The target is a serine-tRNA synthetase type 1 N-terminal domain-containing protein from Nitrospirota.

Target sequence: MWKRIKNNFDSGIGRIKWFSSILSERMKIEFSVIKLVSDRDKKEKERAEKLRLIGERVFELKEQQDKNVLKDKVIAGSISEIEKLNAEIEDINKKVSEVSKVEG

Starting binder: SVFAALAAAAGGSPGFKKQVKRLIKLILKEYKKLRKLRKKVIKGKISASYLKKEIKKLMSYLKEVKEILKKLD

Here is the predicted structure of the unmutated complex.
Amino acid sequence: MWKRIKNNFDSGIGRIKWFSSILSERMKIEFSVIKLVSDRDKKEKERAEKLRLIGERVFELKEQQDKNVLKDKVIAGSISEIEKLNAEIEDINKKVSEVSKVEG
Amino acid sequence: SVFAALAAAAGGSPGFKKQVKRLIKLILKEYKKLRKLRKKVIKGKISASYLKKEIKKLMSYLKEVKEILKKLD
Repeated sequence: MWKRIKNNFDSGIGRIKWFSSILSERMKIEFSVIKLVSDRDKKEKERAEKLRLIGERVFELKEQQDKNVLKDKVIAGSISEIEKLNAEIEDINKKVSEVSKVEG
Repeated sequence: SVFAALAAAAGGSPGFKKQVKRLIKLILKEYKKLRKLRKKVIKGKISASYLKKEIKKLMSYLKEVKEILKKLD
């Protein structure tokens, strides 16, 4: 009698302990998602700023007769940085997808 | 169910059963919210601050569960 009652009580406590442990580990994963998304947001803002700089530089060059904008140092540099940012954003999106799959 | 097993072992104490049932219900409810928020945050539809807030709420409930488990030791 007492053994069966004690075993049922221990099983219930064991289930609560197991549930608490699983959920605690899951919260670590959710913090990882926050970090990845924050990094992606920062890089997207940097990309937007580079695009803005290209627009400003094109406007500055509109009054010049020699207008190969793609050879301009500021524009070419900004395009190079945008390509790097695009690759980094893609890598972050892959990492976010991988972290999300840990749930199954 | 965990509630049924605890009630049987404790002799059906209404206060203990009610407290544990409330916490489990809250945790399950908030975990459902967290999963929905995570999807939106990953897609860039809402700020990650909403996910952080929900994580903190769940961690608070987990702290309460740990305190109850300490009383049972």

However plausible they look, all structures and binding effects here are computed, not measured.

## Step 1: positions 52 and 62

When K to S at position 52 and L to R at position 62 are introduced into the starting binder, predicted binding declines. Both sit in the binder's third helix. K52 rests against target I34, which the short serine only grazes. R62 keeps the leucine's contact with target L23 but trades S20 for a hydrogen bond to S24. Either substitution could be responsible, and the starting design remains the baseline.

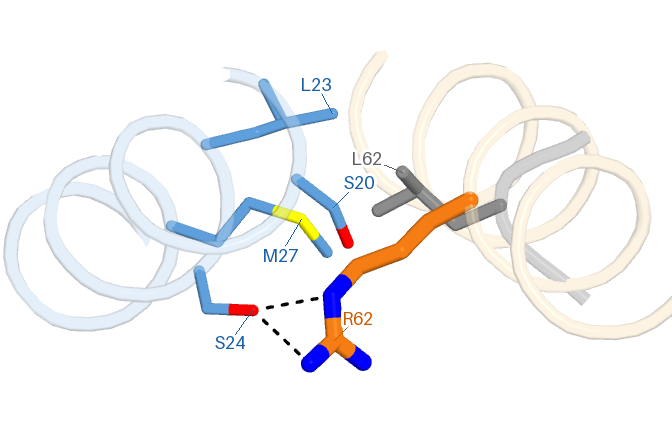
L to R at binder position 62, with the old side chain gray, the new one orange and target S20, L23, S24 and M27 blue. These views use one predicted model apiece and draw its polar contacts as dashes; the text goes by what most predictions agree on, which may be fewer bonds.

## Step 2: positions 2 and 42

For V to D at position 2 with I to M at position 42, the prediction is weaker binding than the baseline. In the first helix, aspartate gives up the valine's contact with target R15, despite the opposite charges of aspartate and arginine. In the second, methionine keeps the backbone hydrogen bond to target R40 and the contact with V96, but loses V33. Both remove nonpolar packing, and neither is kept.

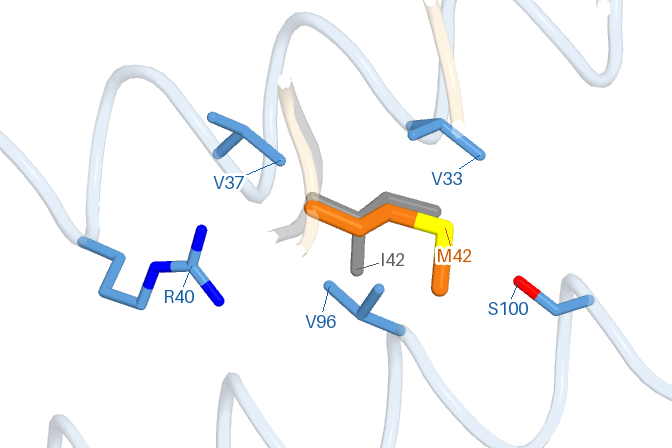
I to M at binder position 42, with target V33, R40 and V96.

## Step 3: positions 20 and 42

If the binder is given V to Y at position 20 and I to Y at position 42, it is predicted to bind much worse. In the baseline, V20 only brushes target I16, while I42 lies against target V33 and V96. The variant cannot be placed reliably on the target, so crowding by either ring is only a guess. The pair is dropped.

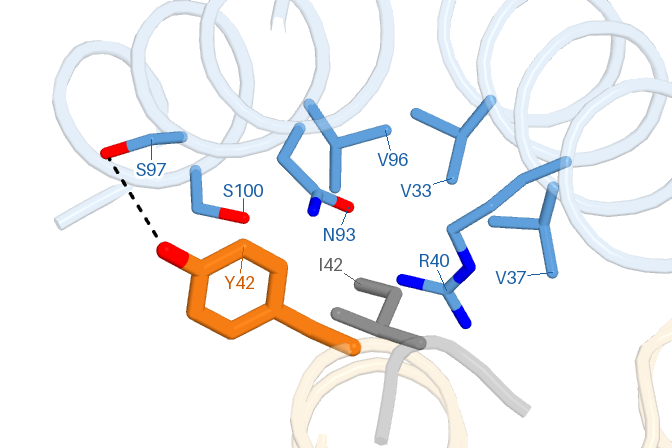
I to Y at binder position 42, with target V33, R40, N93 and V96.

## Step 4: position 42

With I to F at position 42 alone, predicted binding falls sharply. Phenylalanine retains the backbone hydrogen bond to target R40 and touches N93 and V96, but leaves V33. Binder I55 also loses target M27. The site between the target's valines seems to suit isoleucine's size and shape better than a ring, which may also explain step 3. Isoleucine stays.

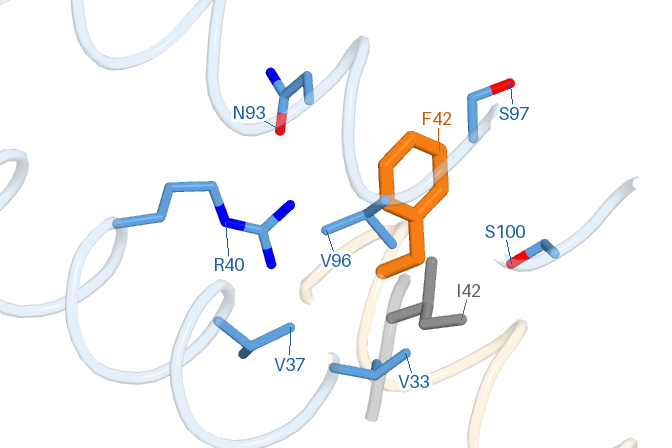
I to F at binder position 42, with target V33, R40, N93 and V96.

## Step 5: position 62

For L to R at position 62 alone, computed binding is weakened relative to the baseline. Arginine hydrogen-bonds to target S24 and touches L23 and M27, but binder Y31 loses target L23, and binder L34 and I55 lose target M27. A long, charged side chain probably disrupts this hydrophobic patch by more than a hydrogen bond repays. That could account for step 1 as well, and leucine stays.

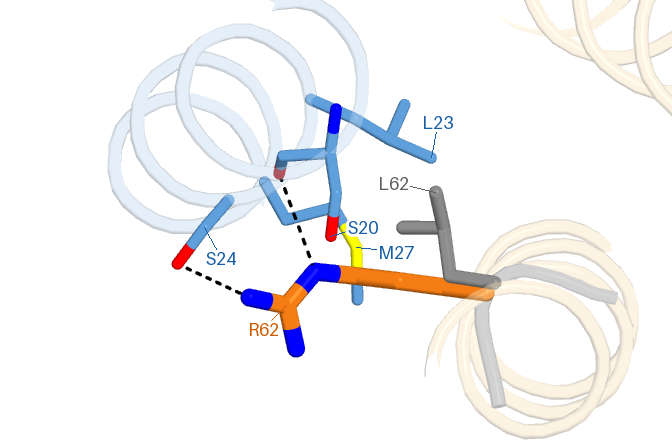
L to R at binder position 62, with target S20, L23, S24 and M27.

## Step 6: position 51

Given L to F at position 51, the binder is expected to bind better. In the third helix, leucine reaches only target I34, whereas phenylalanine spreads across E30, V33 and I34. The broad ring plausibly covers nonpolar surface that leucine leaves open. Nearby, binder L34 loses target M27 and E30, while binder R38 gains a hydrogen bond to the backbone of target S100. This design becomes the baseline.

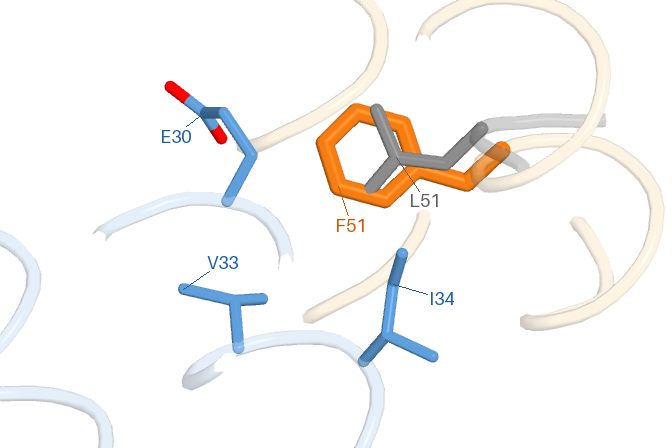
L to F at binder position 51, with target E30, V33 and I34.

## Step 7: position 72

When L to M at position 72 enters the baseline, predicted binding holds steady. Near the end of the third helix, leucine touches target I13, and methionine reaches F9 as well. Exchanging one hydrophobic side chain for another seems to matter little at this edge of the interface. L72 is retained.

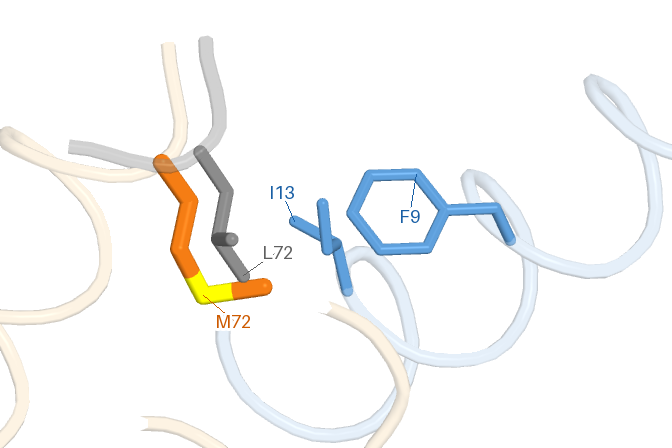
L to M at binder position 72, with target F9 and I13.

## Step 8: positions 9 and 38

For A to S at position 9 with R to H at position 38, the predicted result is unchanged binding. Serine touches target F9 where alanine touches G12. Histidine replaces the arginine's salt bridge to target E30 with a hydrogen bond, and still contacts V33 and S100. Binder R35 loses its salt bridge to target E103. Hydrogen bonds may be compensating for the lost charge pairs. Neither substitution is kept.

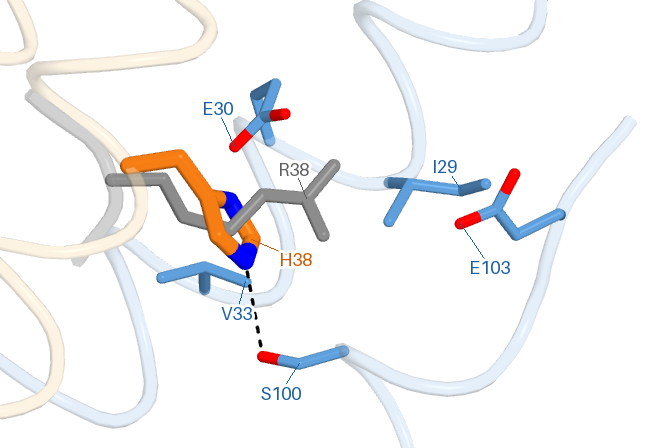
R to H at binder position 38, with target E30, V33, S100 and E103.

## Step 9: positions 31 and 41

A binder with Y to V at position 31 and V to M at position 41 is predicted to bind no differently. Both lie in the second helix. V31 keeps the tyrosine's contact with target L23 but not M27, while M41 settles against target I34 and V37, where the original valine makes only glancing contact. The effects may cancel, or both may be small. The baseline stands.

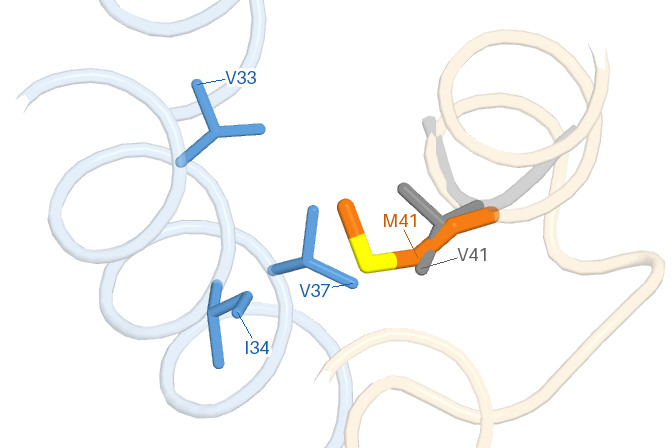
V to M at binder position 41, with target V33, I34 and V37.

## Step 10: positions 42 and 69

Introducing I to V at position 42 and L to W at position 69 lowers predicted binding. Valine, a carbon shorter, keeps target R40 and V96 but misses V33. Tryptophan keeps target I13 and K17 but loses I16, and the salt bridge from binder D73 to target K17 disappears. Each site seems to fit less well, though their shares cannot be separated. Both substitutions are discarded.

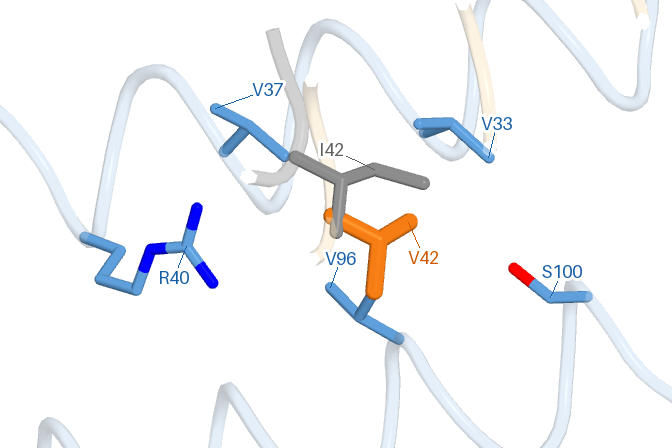
I to V at binder position 42, with target V33, R40 and V96.

## Step 11: position 6

For L to I at position 6, modelled binding is unchanged relative to the baseline. Either isomer lies against target I16 from the first helix, as suits their similar size and hydrophobicity. Binder R38 loses its hydrogen bond to the backbone of target S100 at no evident cost. L6 stays.

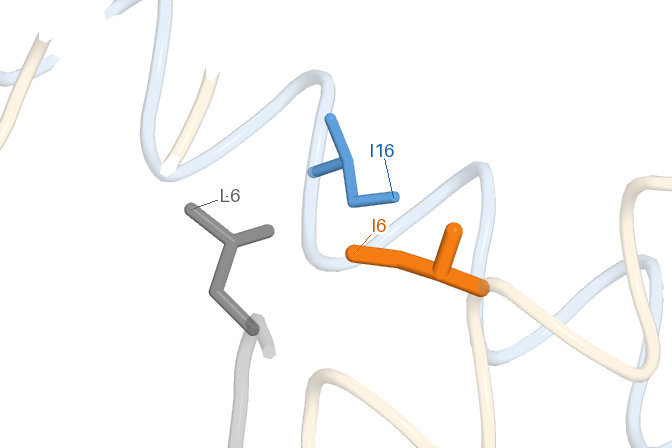
L to I at binder position 6 beside target I16, with the old binder laid onto the new pose.

## Step 12: position 31

If the binder receives Y to M at position 31, it is expected to bind about as well. Methionine keeps target L23 and exchanges M27 for R26, where it also makes a backbone hydrogen bond. Binder I55 picks up target M27. Together with step 9, this suggests that position 31 needs no aromatic ring, perhaps because other residues can cover the patch. Y31 remains.

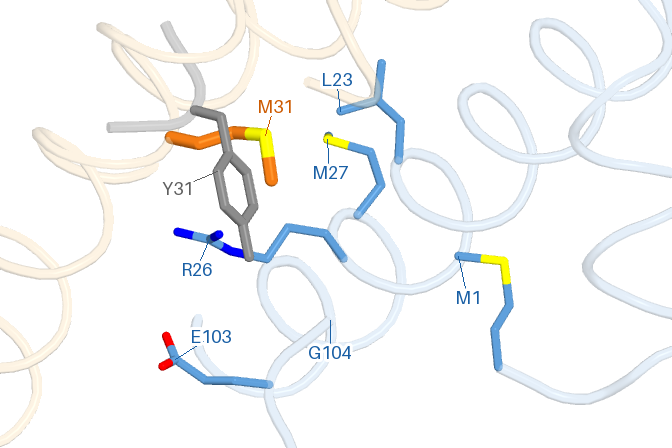
Y to M at binder position 31, with target L23, R26 and M27.

## Step 13: position 42

When I to K at position 42 is introduced, predicted binding drops. Lysine preserves the backbone hydrogen bond to target R40 and the contact with V96, and adds a hydrogen bond to S100. However, it loses target V33, as methionine, phenylalanine and valine do. The polar gain apparently cannot replace that packing, and a positive charge near target R40 may also be unfavorable. Isoleucine stays.

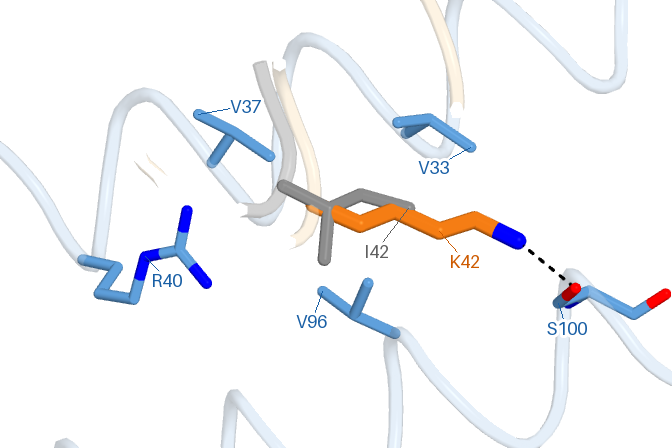
I to K at binder position 42, with target V33, R40, V96 and S100.

## Step 14: positions 48 and 51

For A to F at position 48 with F to M at position 51, the prediction is greatly weakened binding. In the baseline, A48 skims target I34, V37 and S38, and F51 covers target E30, V33 and I34. No dependable arrangement emerges for the variant. Added bulk at 48, the missing ring at 51, or both could be the cause. The pair is dropped.

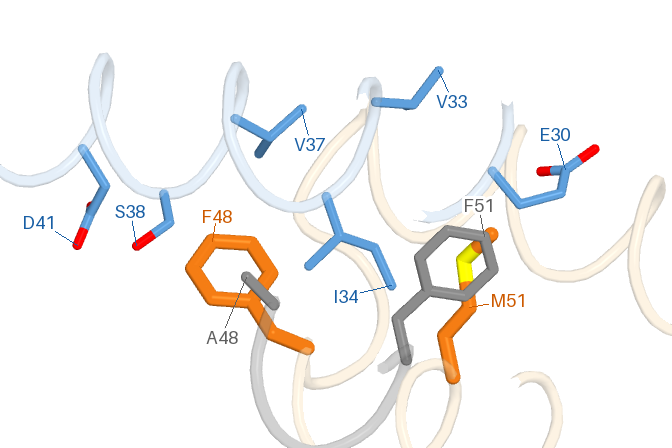
A to F at binder position 48 and F to M at position 51, with target E30, V33, I34, V37 and S38.

## Step 15: position 51

With F to Y at position 51, the binder is expected to bind no differently. Tyrosine still lies against target E30 and I34, and gains a hydrogen bond to E30 while losing V33. The exchange appears even, suggesting that the aromatic ring is the useful feature. F51 is retained.

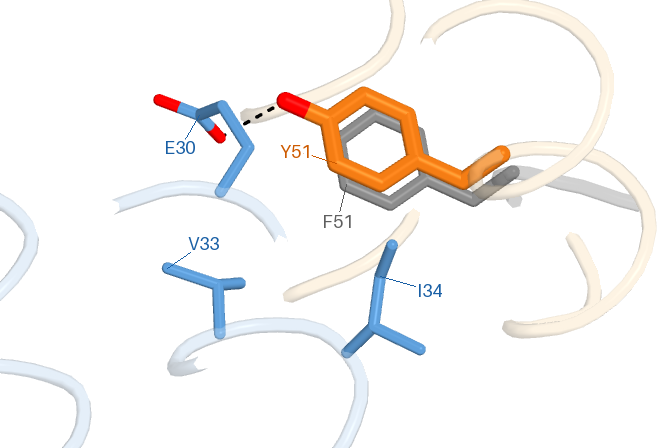
F to Y at binder position 51, with target E30, V33 and I34.

## Step 16: positions 34 and 48

When L to I at position 34 and A to P at position 48 are introduced, predicted binding improves. Binder L34 only grazes target M27, whereas isoleucine sits against target E30. Proline turns the alanine's light contact with target V37 into firmer packing, and binder I55 regains target M27. Proline is often tolerated near the start of a helix, as here, and adds nonpolar surface with little bulk. Neither substitution can be credited alone, and both enter the baseline.

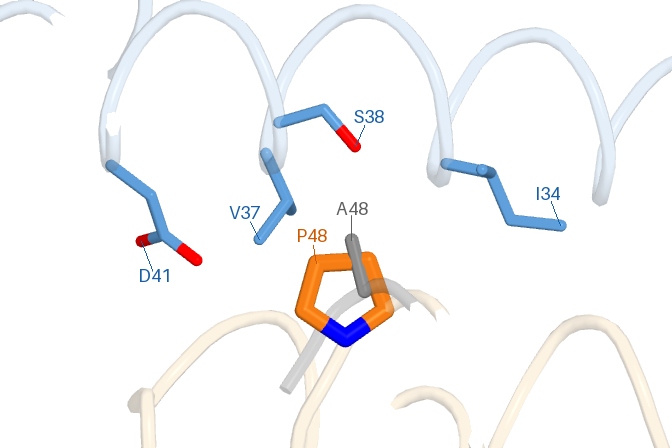
A to P at binder position 48, with target I34, V37, S38 and D41.

## Step 17: position 17

For K to E at position 17, computed binding stays level with the baseline. Neither side chain makes lasting contact with the target from this binder loop, which probably explains why reversing the charge matters little. The first helix gains contacts with target F9, I13 and I16, without evident benefit. The lysine stays.

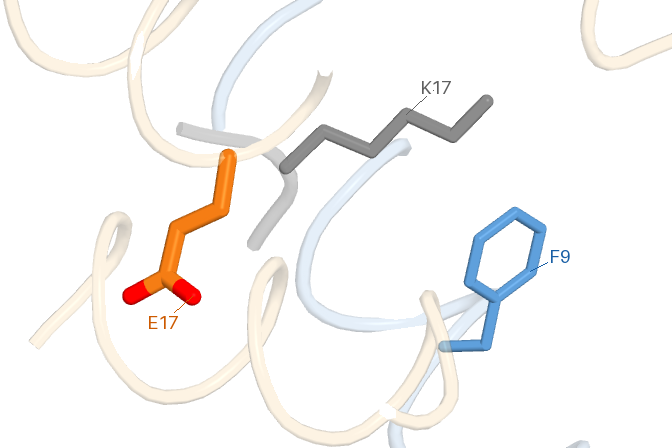
K to E at binder position 17, with target F9.

## Step 18: positions 21 and 41

If the binder is given K to F at position 21 and V to A at position 41, it is predicted to bind worse. Position 21 makes no lasting contact with the target with either side chain. A41 gains a backbone hydrogen bond to target R40, but binder I42 loses target V33 and binder K52 loses target F31. The smaller residue may support I42 less well, although an effect of F21 cannot be excluded. Neither is kept.

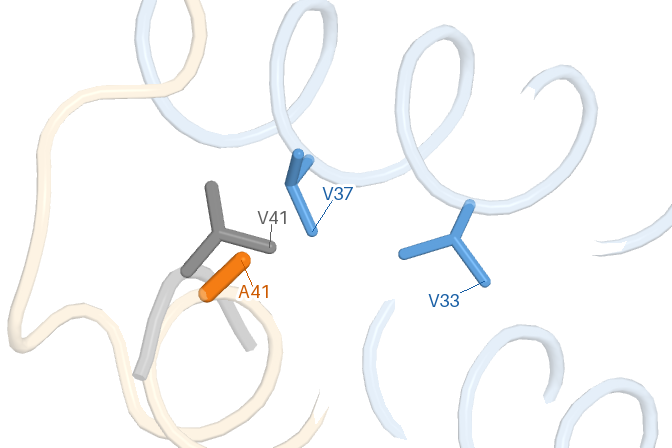
V to A at binder position 41, with target V33 and V37.

## The final design

The best design is the baseline from step 16, carrying L to I at position 34, A to P at position 48 and L to F at position 51. It is predicted to bind far better than the start, with a confidently modelled interface.

Final binder: SVFAALAAAAGGSPGFKKQVKRLIKLILKEYKKIRKLRKKVIKGKISPSYFKKEIKKLMSYLKEVKEILKKLD

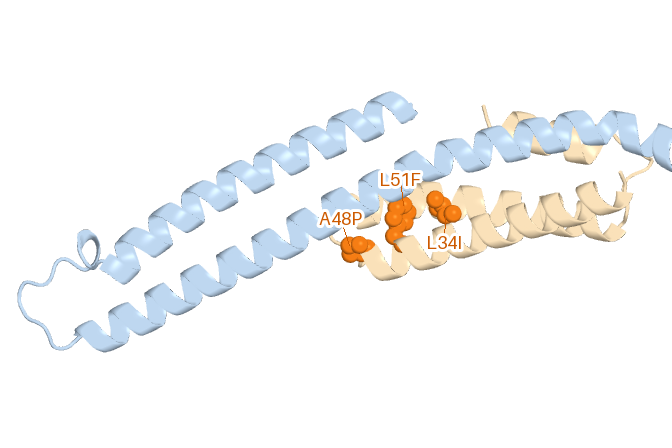
The final complex, with the target pale blue, the binder pale orange and side chains that differ from the start as orange spheres.

## What the target wants

The predictions favor close hydrophobic packing along the target's helical face, especially from L23 to V37. At binder position 51 they favor an aromatic ring, F or Y, over target E30 and I34. At position 42 they favor isoleucine, which spans target V33 and V96; every replacement tried there, alone or paired, lowers predicted binding. Binder I34 and P48 are favored as a pair, against target E30 and V37.

The binder's third helix carries much of the remaining interface, with I55, L58, M59 and L62 around target L23 and M27, and L69 against target I13 and I16. Binder R35 and R38 form salt bridges with target E103 and E30, although a variant lacking both bridges is predicted to do about as well. Positions 6, 17, 31 and 72 tolerate the substitutions tried.

The predictions argue against rings or lysine at position 42 and arginine at 62. Less certainly, since these appear only in pairs, they discourage bulky aromatics at 20, 48 and 69. Above all, they disfavor giving up well-fitted nonpolar contact for an extra hydrogen bond.